The binder, an antibody Fv, covered a surface of strands and adjoining loops on a Trichinella sequence from the retrovirus-related Pol polyprotein from transposon. This surface combined aliphatic and aromatic side chains with exposed backbone and several acidic residues. All structures and changes in binding described here were computed, not measured.

Target sequence: MAAVYPLQRVGMDILGPLEKTPSGNRYVLVLTDYFTKWTAAFPLANMEASTVAKVLVEKYIAYFGAPDYLHSDQGRSFEASVVLEMCRLFGIKKT

Starting design: VH: EVQLQQSGPVLVKPGASVKISCKASGYTFTSNNMHWVRQSNGKSLEWIGRIGPSNGRTSYKHNFKDKASLTVDKSSSTAYMELHSLTSEDSAVYYCARHSSSYWGQGTTLTVSS VL: QAVVTQESALTTSPGETVTLTCRSSTGAVADNYVANWVQEKPDHLFTGLIAGTSNRYPGVPARFSGSLIGDKAALTITGAQTEDEAIYFCALFTAFHAVFGGGTKLTVL

Predicted structure:
């Protein structure tokens, strides 16, 4: 599906496992805006939805804003879990 | 431990279709994306696409969108790539590779010859 | 569509430090891509070295390191060994696509 403006659709991918860093990270979160093609990468300790959500909020959303949609090859269950964890982090009650 | 075992070499005529398999073992098949790459006789590598094995979601390089079809069979931990409308320019060695890992399949040689 | 350029060939000697580079036609690697590095040895033996631009795969010797130098991704071999003679490919990834470079043939004499 095509994107027609920035932060409409952001793809995410997770690389790893890699050699553990001194900070304990073994994975890399890759985020790409489908419209701009801008790509950012962030270290992760694990592939859990809560870990991904924390990094996404603190390292990506804080600087660029929240995307309308997140897509990953991990599937819709994982995508939904990341969204729920983001809502928990912001104190947003899911309705 | 981790192994990616590909199907054997294939010789076909122009216009044919072929299906290459990649059987994974030694890890949880649905936890990693499977990538497909080809190497032409000029030693260049070309990324073809990838598939998420849990949901079947695919991404393709633009020029392979009509050439390749990626699928998985979760019950057999096997990824497949079907290649269509083959020409001699498609002759290459085709690899599956577990996403972000050091593990590649052994390669499948495809020869398209009249 | 991006074109990814690598040196076609480099020669080094055992014990020397050598740096291979990887450039994208579409802009700086740091802003547009994550770089992965793969080694090809004879009989089509492919081994992943670096992912996420700077992170080694488990078991890869510490002499291999990945970095960014200016607009390029770089693979540095610190203290090259004779068994490092190989072809080295970079792959520039986004969350949904990848593009490989043409490969660098490294000779160690």
């Amino acid at each position: 599906m095509a994107a027609v403006y920035p932060l409409q659709r952001v793809g995410m991918d997770i690389l790893g496992p890699l050699e553990k860093t001194p900070s304990g990270n073994r994975y890399v979160l890759v985020l790409t805006d489908y419209f701009t093609k801008w790509t950012a990468a962030f270290p992760l300790a694990n592939m859990e939805a809560s870990t991904v959500a924390k990094v996404l909020v603190e390292k990506y959303i804080a600087y660029f804003g929240a995307p309308d949609y997140l897509h990953s090859d991990q599937g819709r269950s994982f995508e939904a879990s990341v969204v729920l964890e983001m809502c928990r982090l912001f104190g947003i009650k899911k309705t | 431990e981790v192994q990616l075992q590909q199907s054997g070499p294939v010789l076909v005529k122009p216009g044919a279709s072929v299906k290459i398999s990649c059987k994974a073992s030694g890890y949880t098949f649905t936890s990693n994306n499977m990538h497909w790459v080809r190497q032409s006789n000029g030693k260049s590598l070309e990324w073809i696409g990838r598939i998420g094995p849990s949901n079947g979601r695919t991404s393709y390089k633009h020029n392979f969108k009509d050439k390749a079809s990626l699928t998985v069979d979760k019950s057999s931990s096997t990824a497949y790539m079907e290649l269509h409308s083959l020409t001699s320019e498609d002759s290459a060695v085709y690899y599956c590779a577990r996403h972000s890992s050091s593990y590649w399949g052994q390669g499948t040689t495809l020869t398209v010859s009249s | 569509q991006a074109v990814v350029t690598q040196e076609s060939a480099l020669t080094t000697s055992p014990g020397e430090t050598v740096t291979l580079t990887c450039r994208s036609s579409t802009g700086a690697v740091a802003d547009n891509y994550v770089a992965n590095w793969v080694q090809e040895k004879p009989d089509h033996l492919f081994t992943g070295l670096i992912a996420g631009t700077s992170n080694r795969y488990p078991g890869v010797p510490a002499r291999f390191s990945g970095s960014l130098i200016g607009d390029k991704a770089a693979l540095t071999i610190t203290g090259a060994q004779t068994e490092d003679e190989a072809i080295y490919f970079c792959a520039l990834f986004t969350a949904f696509h990848a593009v490989f470079g043409g490969g660098t043939k490294l000779t160690v004499l």

Numbering is sequential along each chain. Binder residues are marked VH or VL, and unmarked residues belong to the target. Each mutant was made from and compared with the baseline, the best design up to that point.

## Mutant 1

VH His99Asn/VL Asn55Met, when placed in the starting design, shifted predicted binding favorably. In CDR-H3, VH His99 had hydrogen-bonded to Asp13 and rested against Leu15; asparagine lay against Leu15 and Gly16 and bonded to the Gly16 backbone. In CDR-L2, VL Asn55 had contacted Leu18, whereas the longer, nonpolar methionine also reached Thr21 and Val28. Elsewhere, VL Asn32 gained a hydrogen bond to the Lys37 backbone, and VH Asn33 lost its contacts with Asp73. Broader hydrophobic coverage may have helped, but neither replacement was tested alone. Both were carried forward.

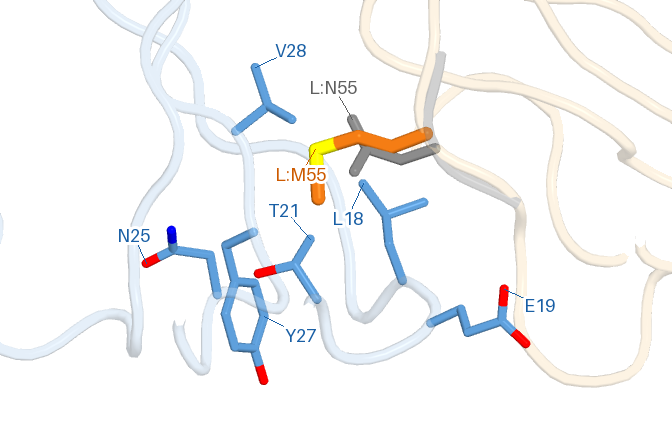
VL Asn55Met near Leu18, Thr21 and Val28, with the old side chain in gray, the new one in orange and target residues in blue. Throughout, dashed lines are the polar contacts of just the one model drawn; only those that persist from model to model count as bonds in the text.

## Mutant 2

Introducing VL Thr94Leu produced a large decline in predicted binding. The CDR-L3 threonine had sat against Thr32. The mutant could not be placed reliably on the target, so its contacts offered no explanation, and the baseline was retained.

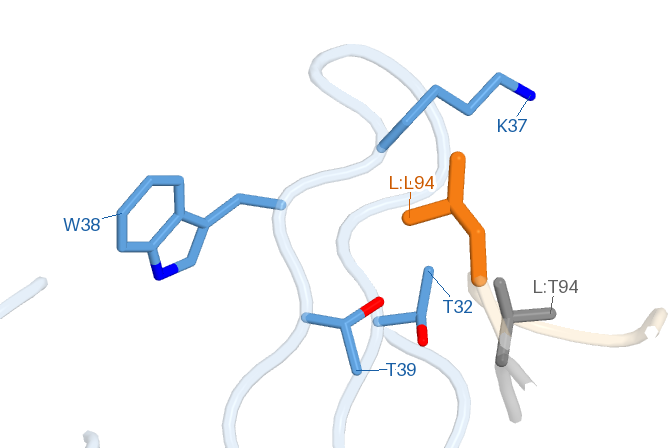
VL Thr94Leu, laid onto the earlier design's pose, beside Thr32, Lys37, Trp38 and Thr39.

## Mutant 3

VH Ser31Tyr/Asn99Ile represented a predicted regression from the baseline. In CDR-H1, tyrosine only grazed Gln74, much as serine had. Isoleucine, whose side chain cannot hydrogen-bond, gave up the contacts of VH Asn99 with Leu15 and Gly16, and the bond from VL Asn32 to Lys37 also disappeared. The CDR-H3 losses were a plausible cause, although not isolated. Neither replacement was kept.

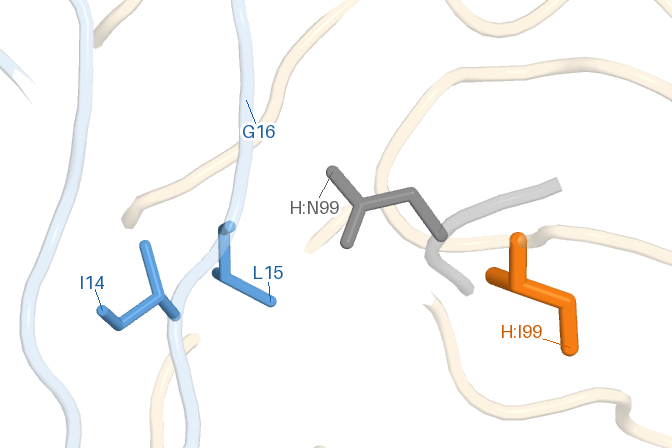
VH Asn99Ile beside Ile14, Leu15 and Gly16.

## Mutant 4

Relative to the baseline, VH Gly52Asn weakened the modelled association. The CDR-H2 glycine had scarcely met Asp73; asparagine hydrogen-bonded to its backbone, while VL Asn32 lost its bond to Lys37. The new bond may not have repaid the cost of accommodating a polar side chain, and glycine was retained.

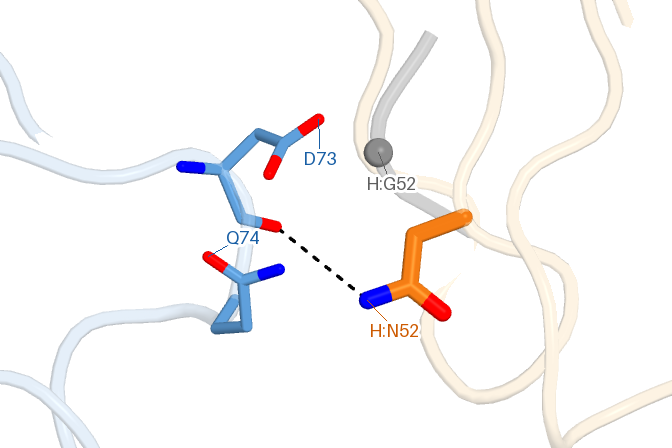
VH Gly52Asn beside Asp73 and Gln74.

## Mutant 5

Under VH Asn99Gln/VL Ala95Gly, the interface was predicted to become weaker. VH Asn99 had engaged Leu15 and Gly16, while VL Ala95 in CDR-L3 had fitted against Gly11 and Met12 and made a backbone hydrogen bond to Thr32. No dependable binding geometry emerged. Lengthening the amide side chain or removing the alanine methyl could each have disturbed the fit, and the pair was discarded.

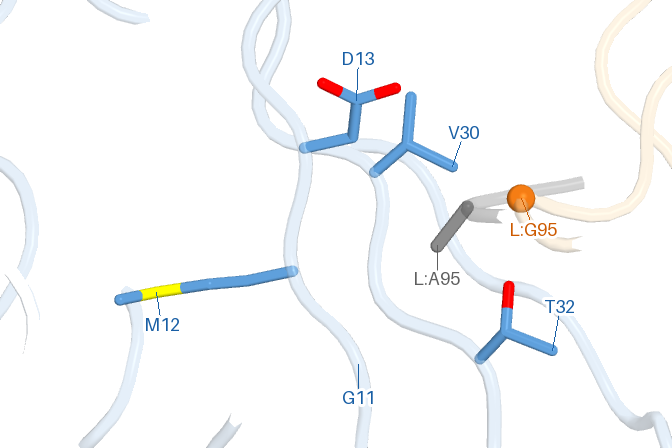
VL Ala95Gly beside Gly11, Met12 and Thr32.

## Mutant 6

The binder with VH Arg57Thr/VL Tyr33Leu was expected to bind far less avidly than the baseline. In CDR-H2, VH Arg57 had bonded to the Ser72 backbone and formed a salt bridge with Glu79, despite the nearby positive charge of Arg76. VL Tyr33 in CDR-L1 had only brushed Thr39. Short, neutral threonine could not supply a salt bridge, but the mutant's placement was uncertain and either replacement may have contributed. Neither was adopted.

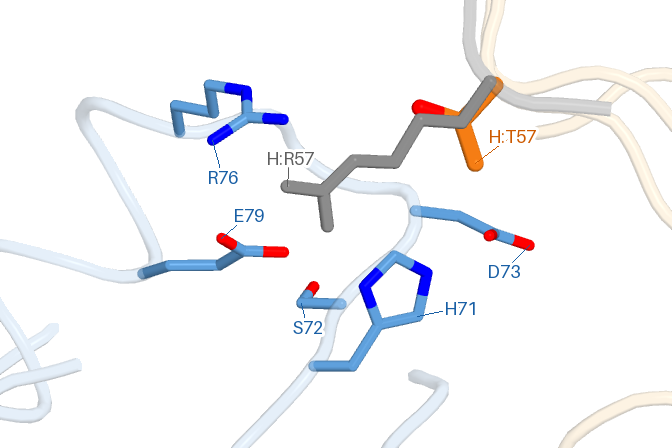
VH Arg57Thr beside Ser72, Arg76 and Glu79.

## Mutant 7

VL Asp31Ala/Tyr33Lys, placed in the baseline, shifted predicted binding sharply for the worse. VL Asp31 had leaned on Trp38 and paired backbone to backbone with Thr39, which VL Tyr33 touched only lightly. The mutant had no reliable orientation and was dropped. Both mutants replacing VL Tyr33 fared poorly, so its ring might support CDR-L1, although it was never changed alone.

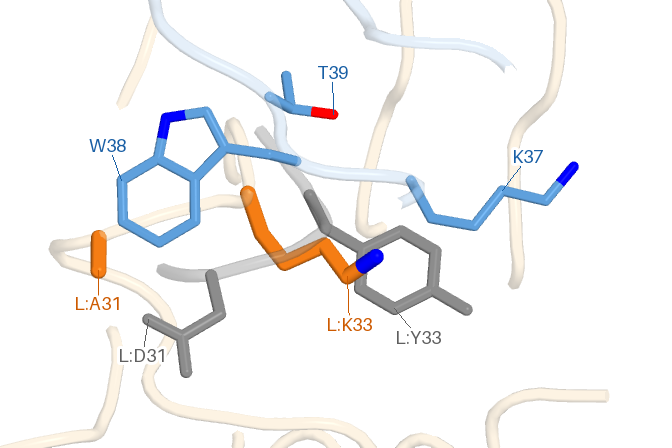
VL Asp31Ala/Tyr33Lys beside Lys37, Trp38 and Thr39.

## Mutant 8

Introducing VH Arg57Lys gave a decline in computed binding. The arginine's bonds to Ser72 and Glu79 gave way to glancing contacts with these residues, His71 and Asp73, and VL Asn32 lost its bond to Lys37. Positive charge alone was apparently no substitute for the reach and multiple hydrogen-bond donors of arginine, which was retained.

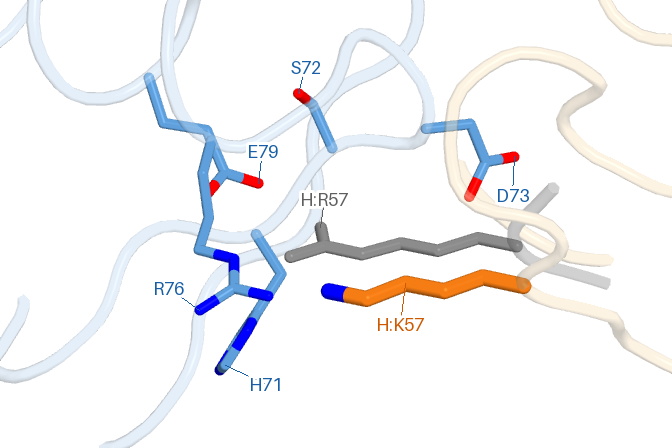
VH Arg57Lys beside His71, Ser72, Asp73 and Glu79.

## Mutant 9

VL Asn36Asp registered as a regression in predicted binding. The CDR-L1 asparagine had marginally touched Leu15, whereas aspartate made no persistent contact. VL Met55 also lost Val28, and VL Asn32 its bond to Lys37. A charge may have been poorly tolerated so near a hydrophobic side chain. The baseline stood.

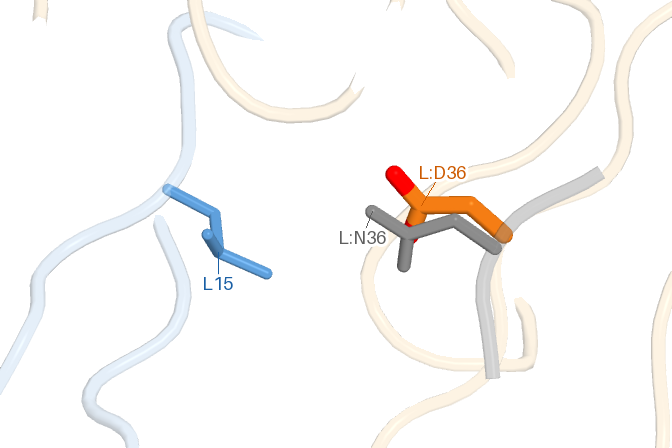
VL Asn36Asp beside Leu15.

## Mutant 10

Relative to the baseline, VL Asn32Phe strengthened the predicted association. This CDR-L1 position kept its backbone hydrogen bond to Thr39 but exchanged the bond to the Lys37 backbone for packing against that residue. Lysine has a long aliphatic stem, and covering it with a ring may have been worth more than a hydrogen bond that several mutants had readily lost. The replacement joined the baseline.

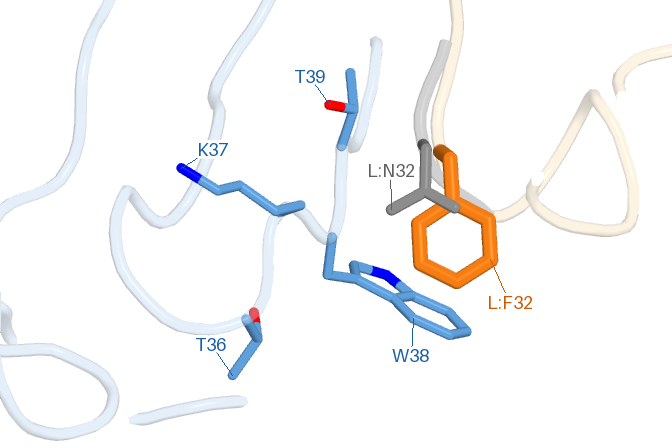
VL Asn32Phe beside Lys37, Trp38 and Thr39.

## Mutant 11

With VH Arg57Lys/VL Asn36Lys, the modelled interface became weaker. In the updated baseline, VH Arg57 lay against His71; lysine instead bonded to the Ser72 backbone. VL Lys36 lost the asparagine's faint contact with Leu15. The contacts did not clearly explain the decline, although earlier single replacements at both positions had also been unfavorable. Neither was kept.

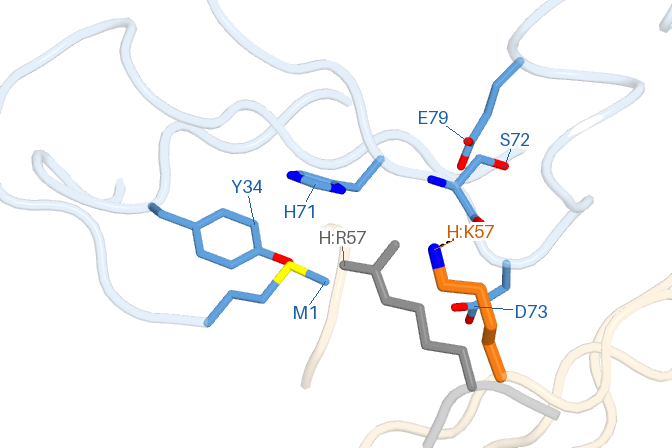
VH Arg57Lys beside His71, Ser72 and Asp73.

## Mutant 12

The binder with VL Ala95Leu was predicted to bind much less avidly than the baseline. Alanine had nestled against Gly11 and Met12 with its backbone bonded to Thr32, and no trustworthy arrangement was found for leucine. The site probably lacked room for a large, branched side chain, and alanine stayed.

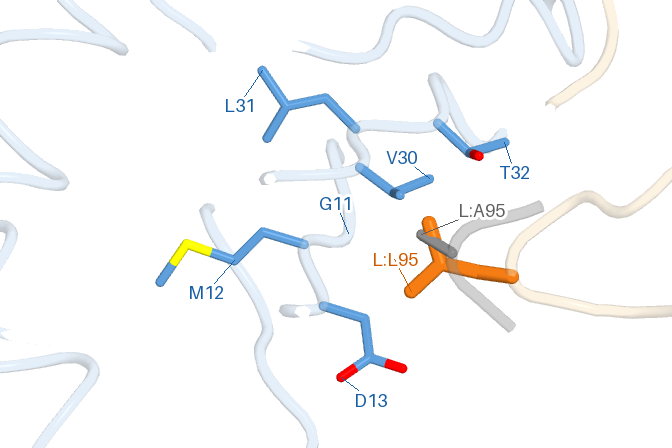
VL Ala95Leu beside Gly11, Met12, Val30 and Thr32.

## Mutant 13

VL Phe93Arg, when placed in the baseline, shifted computed binding favorably. The CDR-L3 phenylalanine had only skimmed Thr39, whereas arginine formed a salt bridge with Asp13. This charge pairing evidently outweighed the loss of packing between VL Arg56 and Glu19, and the replacement was carried forward.

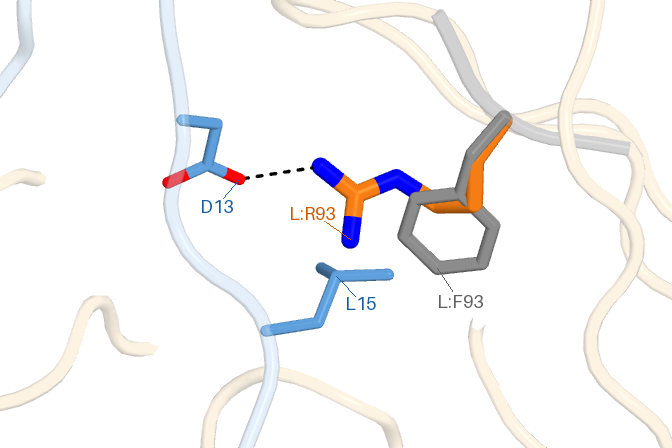
VL Phe93Arg beside Asp13 and Leu15.

## Mutant 14

Introducing VL Asn36Trp led to a decline in predicted binding. Despite its size, tryptophan found no lasting contact where asparagine had grazed Leu15, although VL Arg56 regained its packing against Glu19. Acidic, basic and bulky residues had now all appeared here in poorer mutants, suggesting a structural role for the small, neutral asparagine, which was retained.

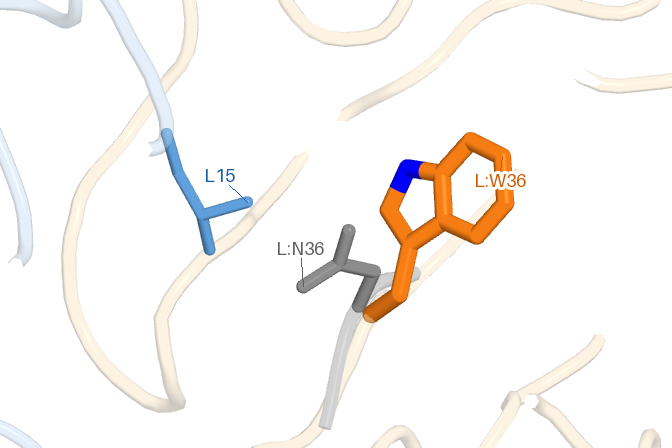
VL Asn36Trp beside Leu15.

## Mutant 15

VH Asn33Pro/VL Thr94Leu represented a predicted improvement on the baseline. Proline in CDR-H1 gave up the asparagine's hydrogen bond to Asp13, but VH Asn99 gained one, and Asp73 acquired packing from VH Asn55 and a salt bridge from VH Arg57. Leucine kept the threonine's contact with Thr32 and added Tyr34, while VL Ala95 lost Val30 and VL Phe96 lost Thr32.

The same leucine had fared very poorly in mutant 2, so its effect appeared to depend on the accompanying proline or the intervening VL replacements. Neither new residue could be credited alone, and both were kept.

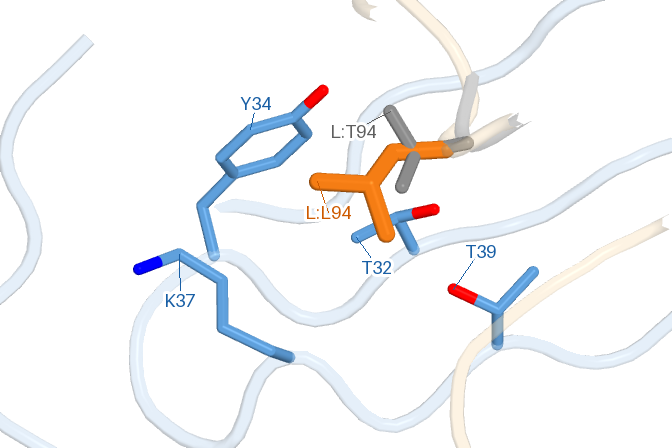
VL Thr94Leu beside Thr32 and Tyr34.

## Final design and target preferences

Mutant 15 was the best overall and was predicted to bind far better than the starting design. It carried VH Asn33Pro/His99Asn and VL Asn32Phe/Asn55Met/Phe93Arg/Thr94Leu.

Final design: VH: EVQLQQSGPVLVKPGASVKISCKASGYTFTSNPMHWVRQSNGKSLEWIGRIGPSNGRTSYKHNFKDKASLTVDKSSSTAYMELHSLTSEDSAVYYCARNSSSYWGQGTTLTVSS VL: QAVVTQESALTTSPGETVTLTCRSSTGAVADFYVANWVQEKPDHLFTGLIAGTSMRYPGVPARFSGSLIGDKAALTITGAQTEDEAIYFCALRLAFHAVFGGGTKLTVL

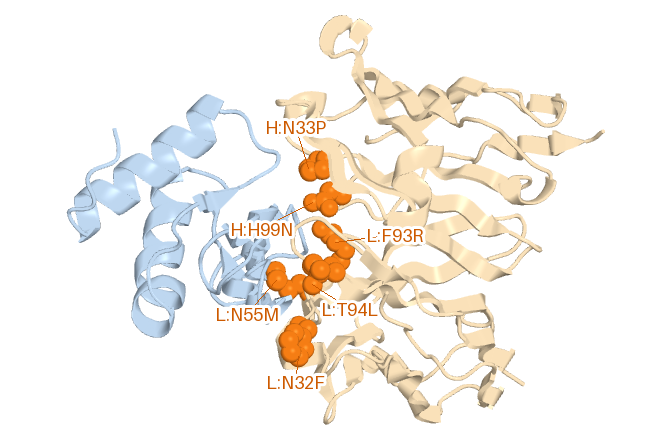
The final complex, with the target in pale blue, the binder in pale orange and side chains differing from the start as orange spheres.

The predictions favored arginines facing the target's aspartates: VH Arg50 paired with both Asp13 and Asp73, VL Arg93 with Asp13, and VH Arg57 with Asp73. Small polar residues, VH Asn55, VH Asn99 and VH Ser100, supplied nearby hydrogen bonds, and VL Arg56 paired with Glu19.

Nonpolar packing was favored around Leu18, through VL Met55 and its neighbors, and at Lys37 and Trp38, through VL Phe32. VL Leu94, VL Phe96 and VL His97 covered Tyr34, although the leucine was favorable only as part of the final combination. Backbone hydrogen bonds from VL Asp31 and VL Phe32 to Thr39, and from VL Ala95 to Thr32, were present in both the starting and final designs.

The predictions argued against bulk at VL position 95, charge or bulk at VL position 36, asparagine at VH position 52 and lysine at VH position 57. Evidence against replacing VL Asp31, VL Tyr33 or VH Asn99 came only from paired replacements and was less certain.